Designing a minibinder against a bacterial 4,5-dioxygenase

A phenylalanine on a surface loop marks the site studied here on a bacterial 4,5-dioxygenase. It lies between a leucine and a proline, near a helix bearing valines and a tryptophan. The starting binder was a 64-residue protein with two helices joined by a loop.

Target: MQVVMVGPQSGVIVQRIKGYHAHVYYDAATMEQARELCEEAARLFPVTMGRMHQKPVGPHPDWSCQLAFGPEVVGVVLPWLALYRKGLVVFMHPETGDELADHRDHAIWMGAVRPLNLSVFGG

Starting binder: SMSPAEKEELRAMIRRWRKLSLENVDLALAAAAGSKDPKKHRKEAKKEARKIRKSYKRMMKALQ

Here is the predicted structure of the unmutated complex.
């Protein structure tokens, strides 16, 4: 359970978020830039780097690489991504157990908003 | 490919993150005393403190 002090409804531990995924988007021209970013993130932080996909997979409209990390480190990973993604688009979402809501309602977009294929979640 | 100055800035951010995160654990431990299941909440808070310290050590090692 993540120990969190949150806004006005807080006062006792409230934790729904088990972790985060950040998806770094790219194409053939920016794939090496994205690789460098993802590998550096995995080196600096306790972040698991996924495969560097060269086709859209799952809900993602672009090629992408998943970074997965625990909620305890989001406070350093998120600002680091904001500073160093440069022109790359990053789609970040929590893992709450509700995949549709995580991608639709709880999305965090850096750089641009891209159209997700939400039908993969049965929606 | 971070410069020495950028690395030091990241070290400072990580130190502050650890301090604030552990302060939040201390607040959770204090709040657990008044909860319906204080032993469970205390156990979870101590588990979080261990994750924070482990992550700190890992990140600082990567910045050596």
């Amino acid at each position: 359970m993540q120990v969190v002090m949150v806004g006005p409804q807080s006062g006792v531990i409230v934790q729904r978020i088990k972790g985060y995924h950040a998806h770094v988007y790219y194409d053939a021209a920016t794939m090496e830039q994205a690789r460098e970013l993802c590998e550096e993130a995995a080196r600096l932080f306790p972040v698991t780097m996924g495969r560097m996909h060269q086709k859209p997979v799952g809900p993602h409209p672009d090629w992408s690489c998943q970074l997965a990390f625990g909620p305890e480190v989001v406070g350093v990973v998120l600002p680091w991504l904001a500073l160093y993604r440069k022109g790359l688009v990053v789609f970040m979402h929590p893992e709450t157990g509700d995949e549709l809501a995580d991608h639709r309602d709880h999305a965090i977009w850096m750089g641009a908003v891209r159209p997700l294929n939400l039908s993969v979640f049965g929606g | 490919s971070m410069s020495p100055a950028e690395k030091e800035e990241l070290r400072a951010m990580i130190r502050r993150w650890r301090k604030l995160s552990l302060e939040n654990v201390d607040l959770a431990l204090a709040a657990a005393a008044g909860s319906k299941d204080p032993k469970k909440h205390r156990k979870e808070a101590k588990k979080e403190a261990r994750k924070i310290r482990k992550s700190y050590k890992r990140m600082m090692k990567a910045l050596q």

All structures and outcomes were computed rather than measured, with effects on binding inferred from models of the complex.

At the start, the binder's first helix laid M13 and W17 against the target helix carrying E72, V76 and P79. Its second helix brought R58, M59, A62 and L63 to the target stretch from A42 to P46. Each new design added mutations to the working design, the best binder up to that point, and was compared with it.

Design 1. With E48R and M59Q, predicted binding was far weaker. Both positions lie on the second helix, where E48 had rested against target Q2 and M59 against the nonpolar F45, P46 and V76. The variant could not be placed reliably on the target, so its contacts are unknown. A polar amide may be a poor match for that greasy patch, but the charge reversal at 48 could also have contributed. The starting binder remained the working design.

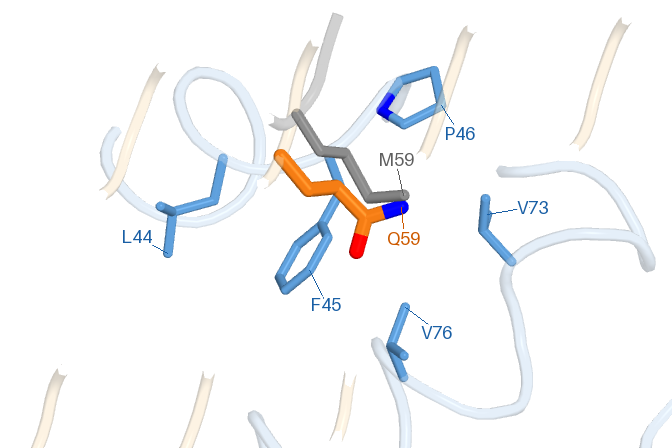
M59Q near target F45, P46 and V76, with the old side chain in gray, the new one in orange and target residues in blue. These views use one predicted model apiece and draw its polar contacts as dashes; the discussion ignores those that don't recur across predictions.

Design 2. I14V and R58D made the modelled interface deteriorate sharply, and both were discarded. I14, on the first helix, had only grazed target V76, whereas R58 had hydrogen-bonded to the backbone of target A42, R43 and F45. No dependable complex emerged. Arginine can donate hydrogen bonds to backbone carbonyls and the short, negative aspartate cannot, which makes R58D the likelier cause, although it was not tested alone.

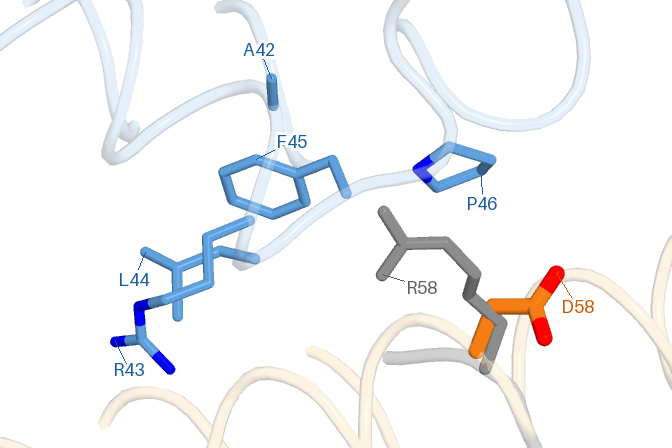
R58D beside target A42, R43 and F45, with the variant laid onto the earlier design's pose.

Design 3. M59F on its own gave much weaker predicted binding and was rejected. The methionine had fitted against target F45, P46 and V76, but with phenylalanine the model found no convincing arrangement. Since both side chains are hydrophobic, shape probably mattered: a flexible, unbranched chain can follow a surface that a rigid ring cannot.

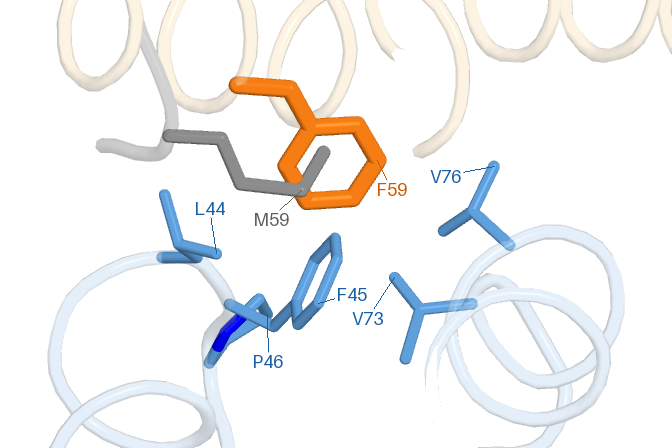
M59F with target F45, P46 and V76.

Design 4. E44V improved the modelled interface. On the binder's second helix, the glutamate had leaned on target M1 and hydrogen-bonded to its backbone. The valine met target I13 instead, while binder E6 lost its contact with target Y84. A small hydrophobic contact with isoleucine was apparently worth more than a polar bond at the target's chain end. This became the working design.

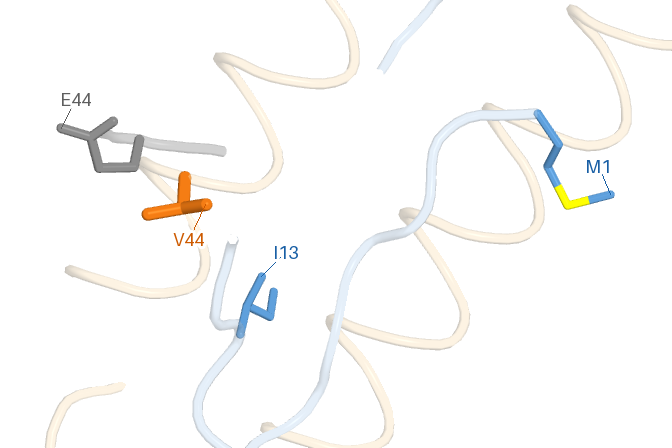
E44V with target M1 and I13.

Design 5. A28Y with S55H left predicted binding about the same. On the first helix, A28 had touched target V4 and I13, and the tyrosine reached M5 and V12 instead. On the second, S55 had only brushed target P46, E72 and V73, whereas histidine pressed against them and hydrogen-bonded to E72. However, binder W17 lost target V73, and binder H41 and V44 lost target I13. The gains and losses may have cancelled, and neither mutation was kept.

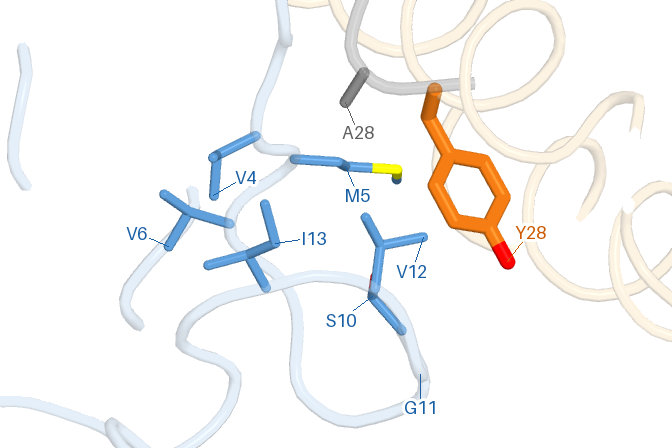
A28Y with target V4, M5, V12 and I13.

Design 6. Predicted binding weakened with E48K and L63P. In the working design E48 hydrogen-bonded to target Q2, but lysine found no lasting partner. Near the end of the second helix, proline kept only a trace of the contact L63 had made with target L44, and binder L10 came away from target W80. Proline also tends to disrupt helices, so either mutation could have been costly. Both were dropped.

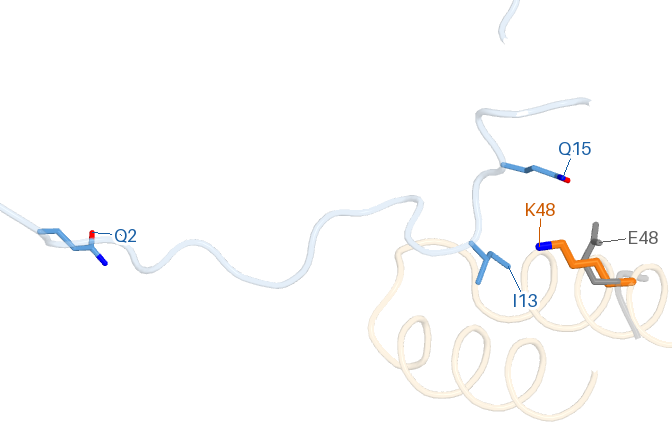
E48K with target Q2, I13 and Q15.

Design 7. When E48K was paired with M59L, the modelled interface deteriorated severely, and the pair was rejected. The position of the binder became too uncertain to tell what replaced E48's bond to target Q2 or M59's contacts with F45, P46 and V76. E48K had been less damaging in design 6, which casts suspicion on M59L. Even leucine, close to methionine in size, may be too branched for this spot.

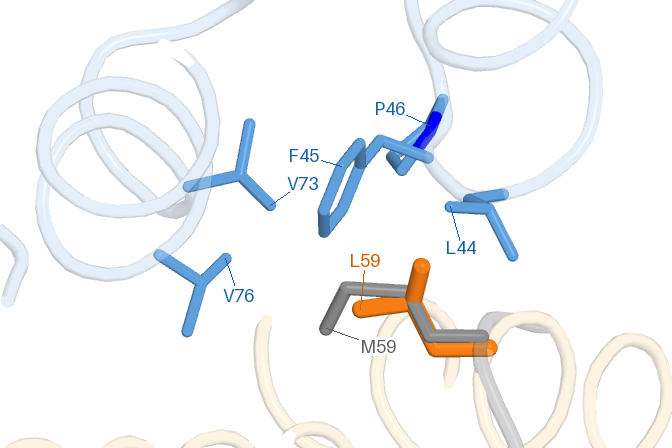
M59L near target F45, P46 and V76, with the variant laid onto the earlier design's pose.

Design 8. L20D and S55A together strengthened predicted binding. L20, on the first helix, had lain against target M1, while aspartate made no consistent contact. Alanine at 55 stayed lightly in touch with target P46 and V73, without the serine's faint contact with E72, and binder M2 gained a contact with target L44. Alanine favors helices and suits nonpolar neighbors, but the contacts do not clearly explain the gain or assign it to one mutation. Both joined the working design.

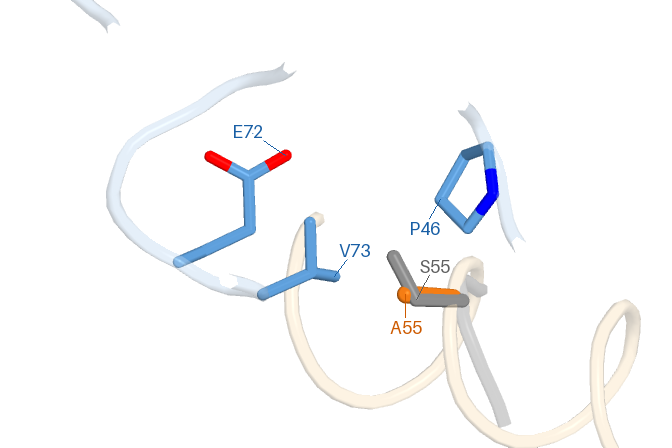
S55A with target P46, E72 and V73.

Design 9. K36R made no appreciable difference to the modelled interface. The lysine, in the loop between the binder's helices, had no regular partner, and arginine only skimmed target S10. Binder A28 lost its contact with target I13. Exchanging positive side chains at the rim seemed to matter little, and lysine was retained.

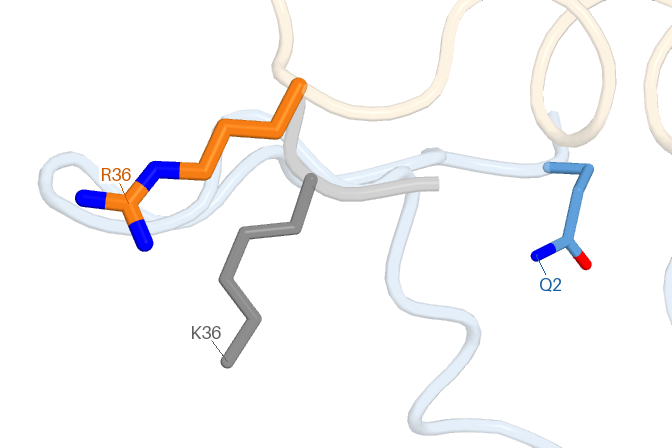
K36R with target Q2.

Design 10. The modelled interface improved with M2Y and S35T. Near the binder's N-terminus, M2 had rested on target L44 and Y84. Tyrosine lay against E40 and Y84 and hydrogen-bonded to E40 and W80, as suits a ring tipped with a hydroxyl. Loop position 35 had no persistent contact as either serine or threonine. The binder also repositioned: A55 settled onto target P46, R58 onto F45, and E48 came near the like-charged target E72, while L10 left target W80 and M59 left P46. Tyrosine was the more plausible source of the gain, though the pair was tested, and carried forward, together.

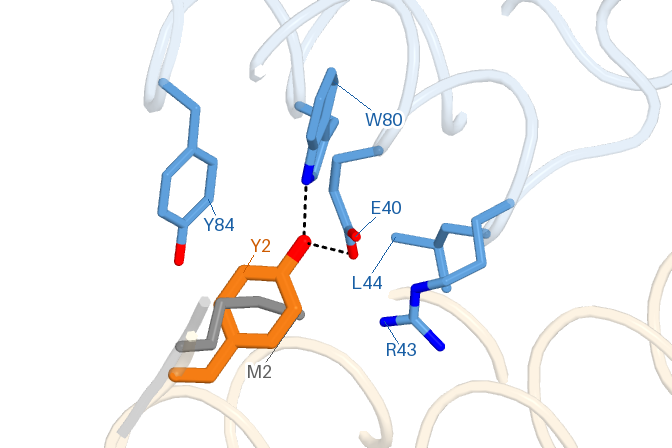
M2Y with target E40, L44, W80 and Y84.

Design 11. E6F and L10F led to far weaker predicted binding. These first-helix positions had been at the fringe, E6 just reaching target Y84 and L10 just reaching W80 and Y84. The new rings made fuller contact, F6 with Y84 and F10 with W80, but binder M59 lost target L44. The added bulk may have pried the binder away from a more valuable contact. Neither mutation was adopted.

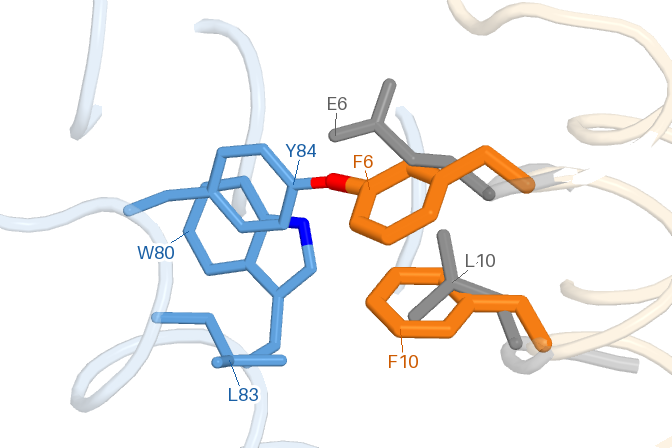
L10F and E6F with target W80, L83 and Y84.

Design 12. Combining L27V with M59F caused a large deterioration of the modelled interface. Position 27, on the first helix, had no stable target contact before or after. F59 kept methionine's contacts with target L44, F45 and V76 and added P46 and V73, while binder V44 lost target I13. As in design 3, the ring probably fitted poorly, and touching more residues did not compensate. The working design stood.

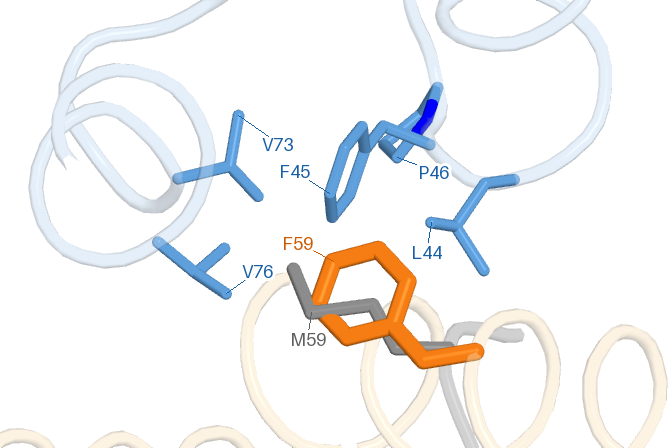
M59F with target L44, F45, P46, V73 and V76.

Design 13. Predicted binding was essentially unchanged by V44E and E48Y. Binder V44 and E48 had both touched target I13, with E48 also close to the negative E72. The binder moved, and its restored E44 found no steady partner, while Y48 lay against target E72 and hydrogen-bonded to the backbone of P71. These new contacts and the relief of charge repulsion may have offset the loss of valine. The pair was not kept.

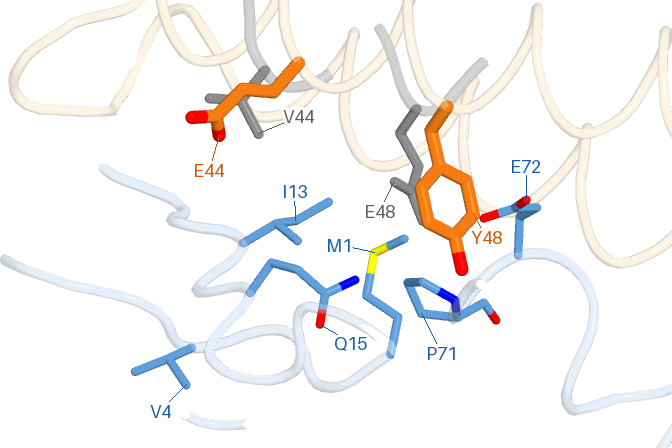
E48Y and V44E with target I13, P71 and E72.

Design 14. W17H and N24T, both on the first helix, weakened predicted binding greatly and were set aside. Histidine preserved tryptophan's hydrogen bond to the backbone of target E72 and its contacts with G75 and V76, but not that with V73. N24 had grazed target V12, whereas threonine touched M1. Binder M59 regained target P46 and E48 drew away from target E72, but A55 lost P46 and R58 no longer lay against F45. The broad indole may provide coverage that a smaller ring cannot, though N24T could share the responsibility.

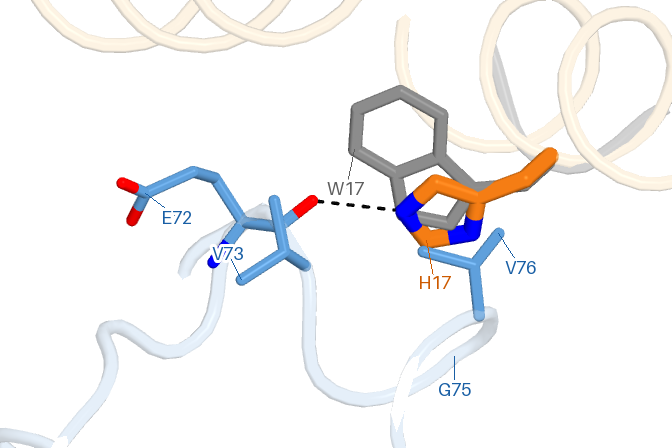
W17H with target E72, V73, G75 and V76.

Design 15. The modelled interface deteriorated with N24F and K51R. Phenylalanine gave up the asparagine's slight contact with target V12 and gained nothing consistent. On the second helix, arginine lay against target E72 just as lysine had. Such small differences do not explain the result, and both mutations were discarded.

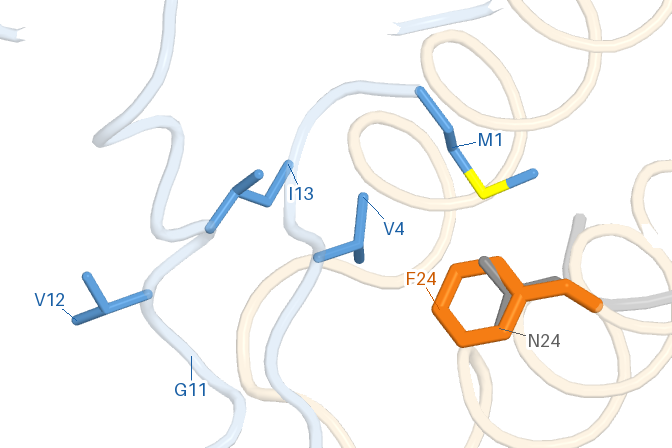
N24F with target V4, V12 and I13.

Design 16. L10R with L27A made predicted binding much weaker, so neither was retained. Like leucine, R10 only brushed target W80 and Y84, and position 27 still lacked a regular partner. The binder nevertheless shifted: Y2 traded its packing against target E40 for L44, M13 lost target P79, and M59 touched P46 in place of A55. The two leucines may help hold the binder in shape or in position, even with little direct contact.

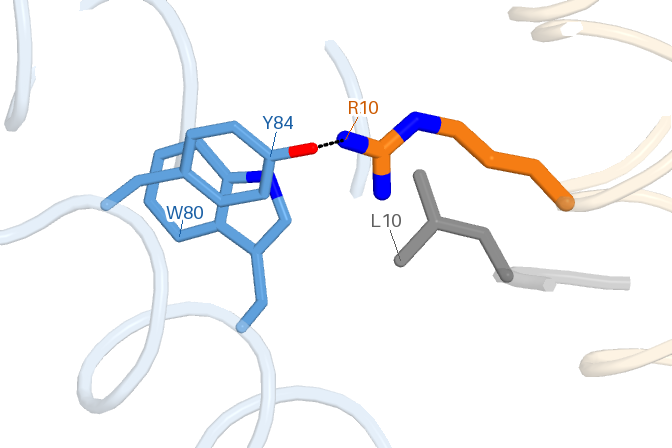
L10R with target W80 and Y84.

Design 17. Two reversions, Y2M and V44E, gave weaker predicted binding. Methionine lacked tyrosine's hydrogen bonds to target E40 and W80 and only skimmed E40, L44 and Y84. Glutamate lost valine's contact with target I13. As the binder resettled, L10 met target W80 and M59 met P46, but R58 lost its packing against F45 and M59 left L44. The result agreed with designs 4 and 10 without separating the two effects, and Y2 and V44 stayed.

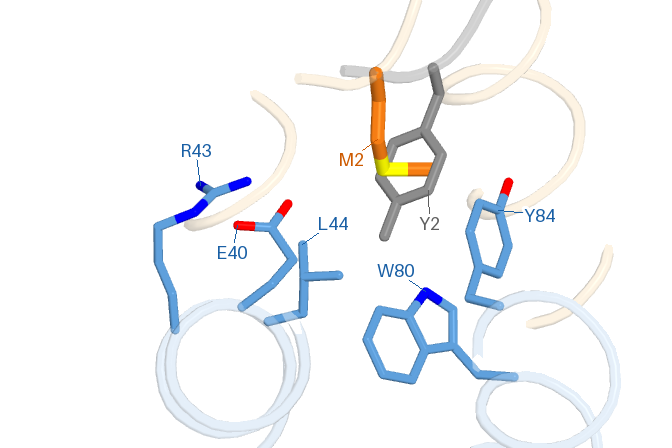
Y2M with target E40, L44, W80 and Y84.

Design 18. E48P alone made the modelled interface deteriorate and was rejected. Proline removed the negative charge near target E72, but it made no lasting contact, and both it and binder V44 lost target I13. Lacking a backbone NH, proline probably distorted the second helix enough to outweigh any relief of repulsion.

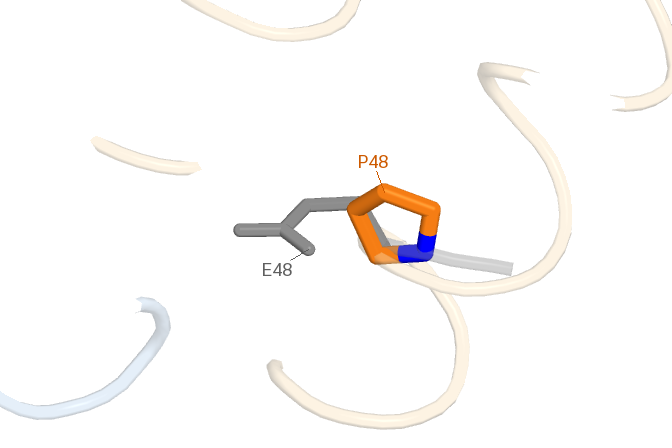
E48P, with the old binder laid onto the new pose and no target residue close enough to be drawn.

Design 19. After Y2F, predicted binding was far weaker. The ring still touched target E40 and now met L44, but the hydrogen bonds to E40 and W80 and the contact with Y84 were gone. The binder slipped, with V44 leaving target I13 and R58 no longer resting on F45. Because only the hydroxyl had been removed, its bonds probably anchored the ring. Why methionine cost less in design 17 is unclear. Tyrosine was kept.

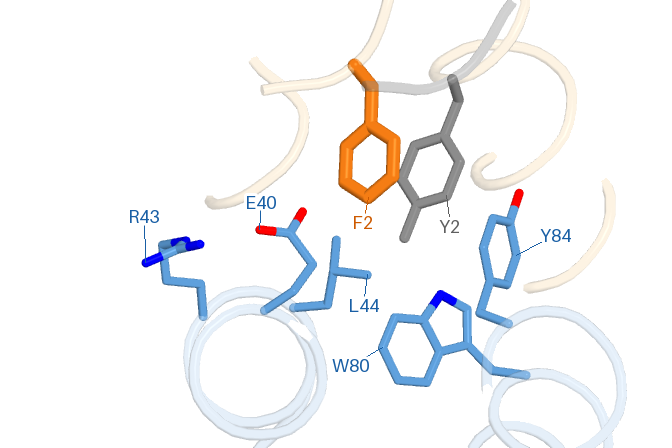
Y2F with target E40, L44, W80 and Y84.

The best binder overall was design 10, carrying M2Y, L20D, S35T, E44V and S55A. Its interface was modelled with confidence, and its predicted binding was far stronger than that of the starting binder.

Final binder: SYSPAEKEELRAMIRRWRKDSLENVDLALAAAAGTKDPKKHRKVAKKEARKIRKAYKRMMKALQ

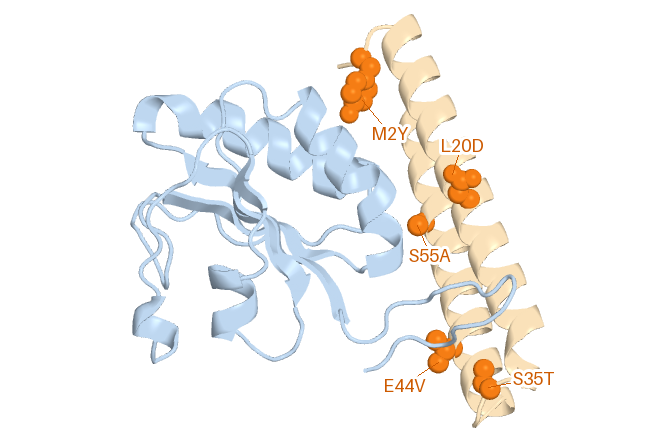
The final complex, with the target in pale blue, the binder in pale orange and side chains that differ from the start as orange spheres.

For this target, the predictions favor a closely fitted hydrophobic center with well-placed hydrogen bonds around it. The clearest preferences were for methionine at binder position 59, against target L44, F45 and V76, and tyrosine at position 2, bonding to target E40 and W80. Valine at 44 was favored beside target I13. Evidence from paired mutations also supports arginine at 58 for the target backbone at A42 and F45, tryptophan at 17 over target V73, G75 and V76, and alanine at 55 beside target P46. Binder M13 covered target V76 and P79, K51 lay against E72, and A62 and L63 met L44, with A62 also forming a backbone hydrogen bond to target R43.

The predictions argue against replacing M59, removing the hydroxyl of Y2 or putting proline in the second helix. More tentatively, they disfavor a negative charge at 58, a positive one at 48 and bulkier side chains at 6 and 10. Extra contacts tended to bring no predicted benefit when they came at the expense of existing ones.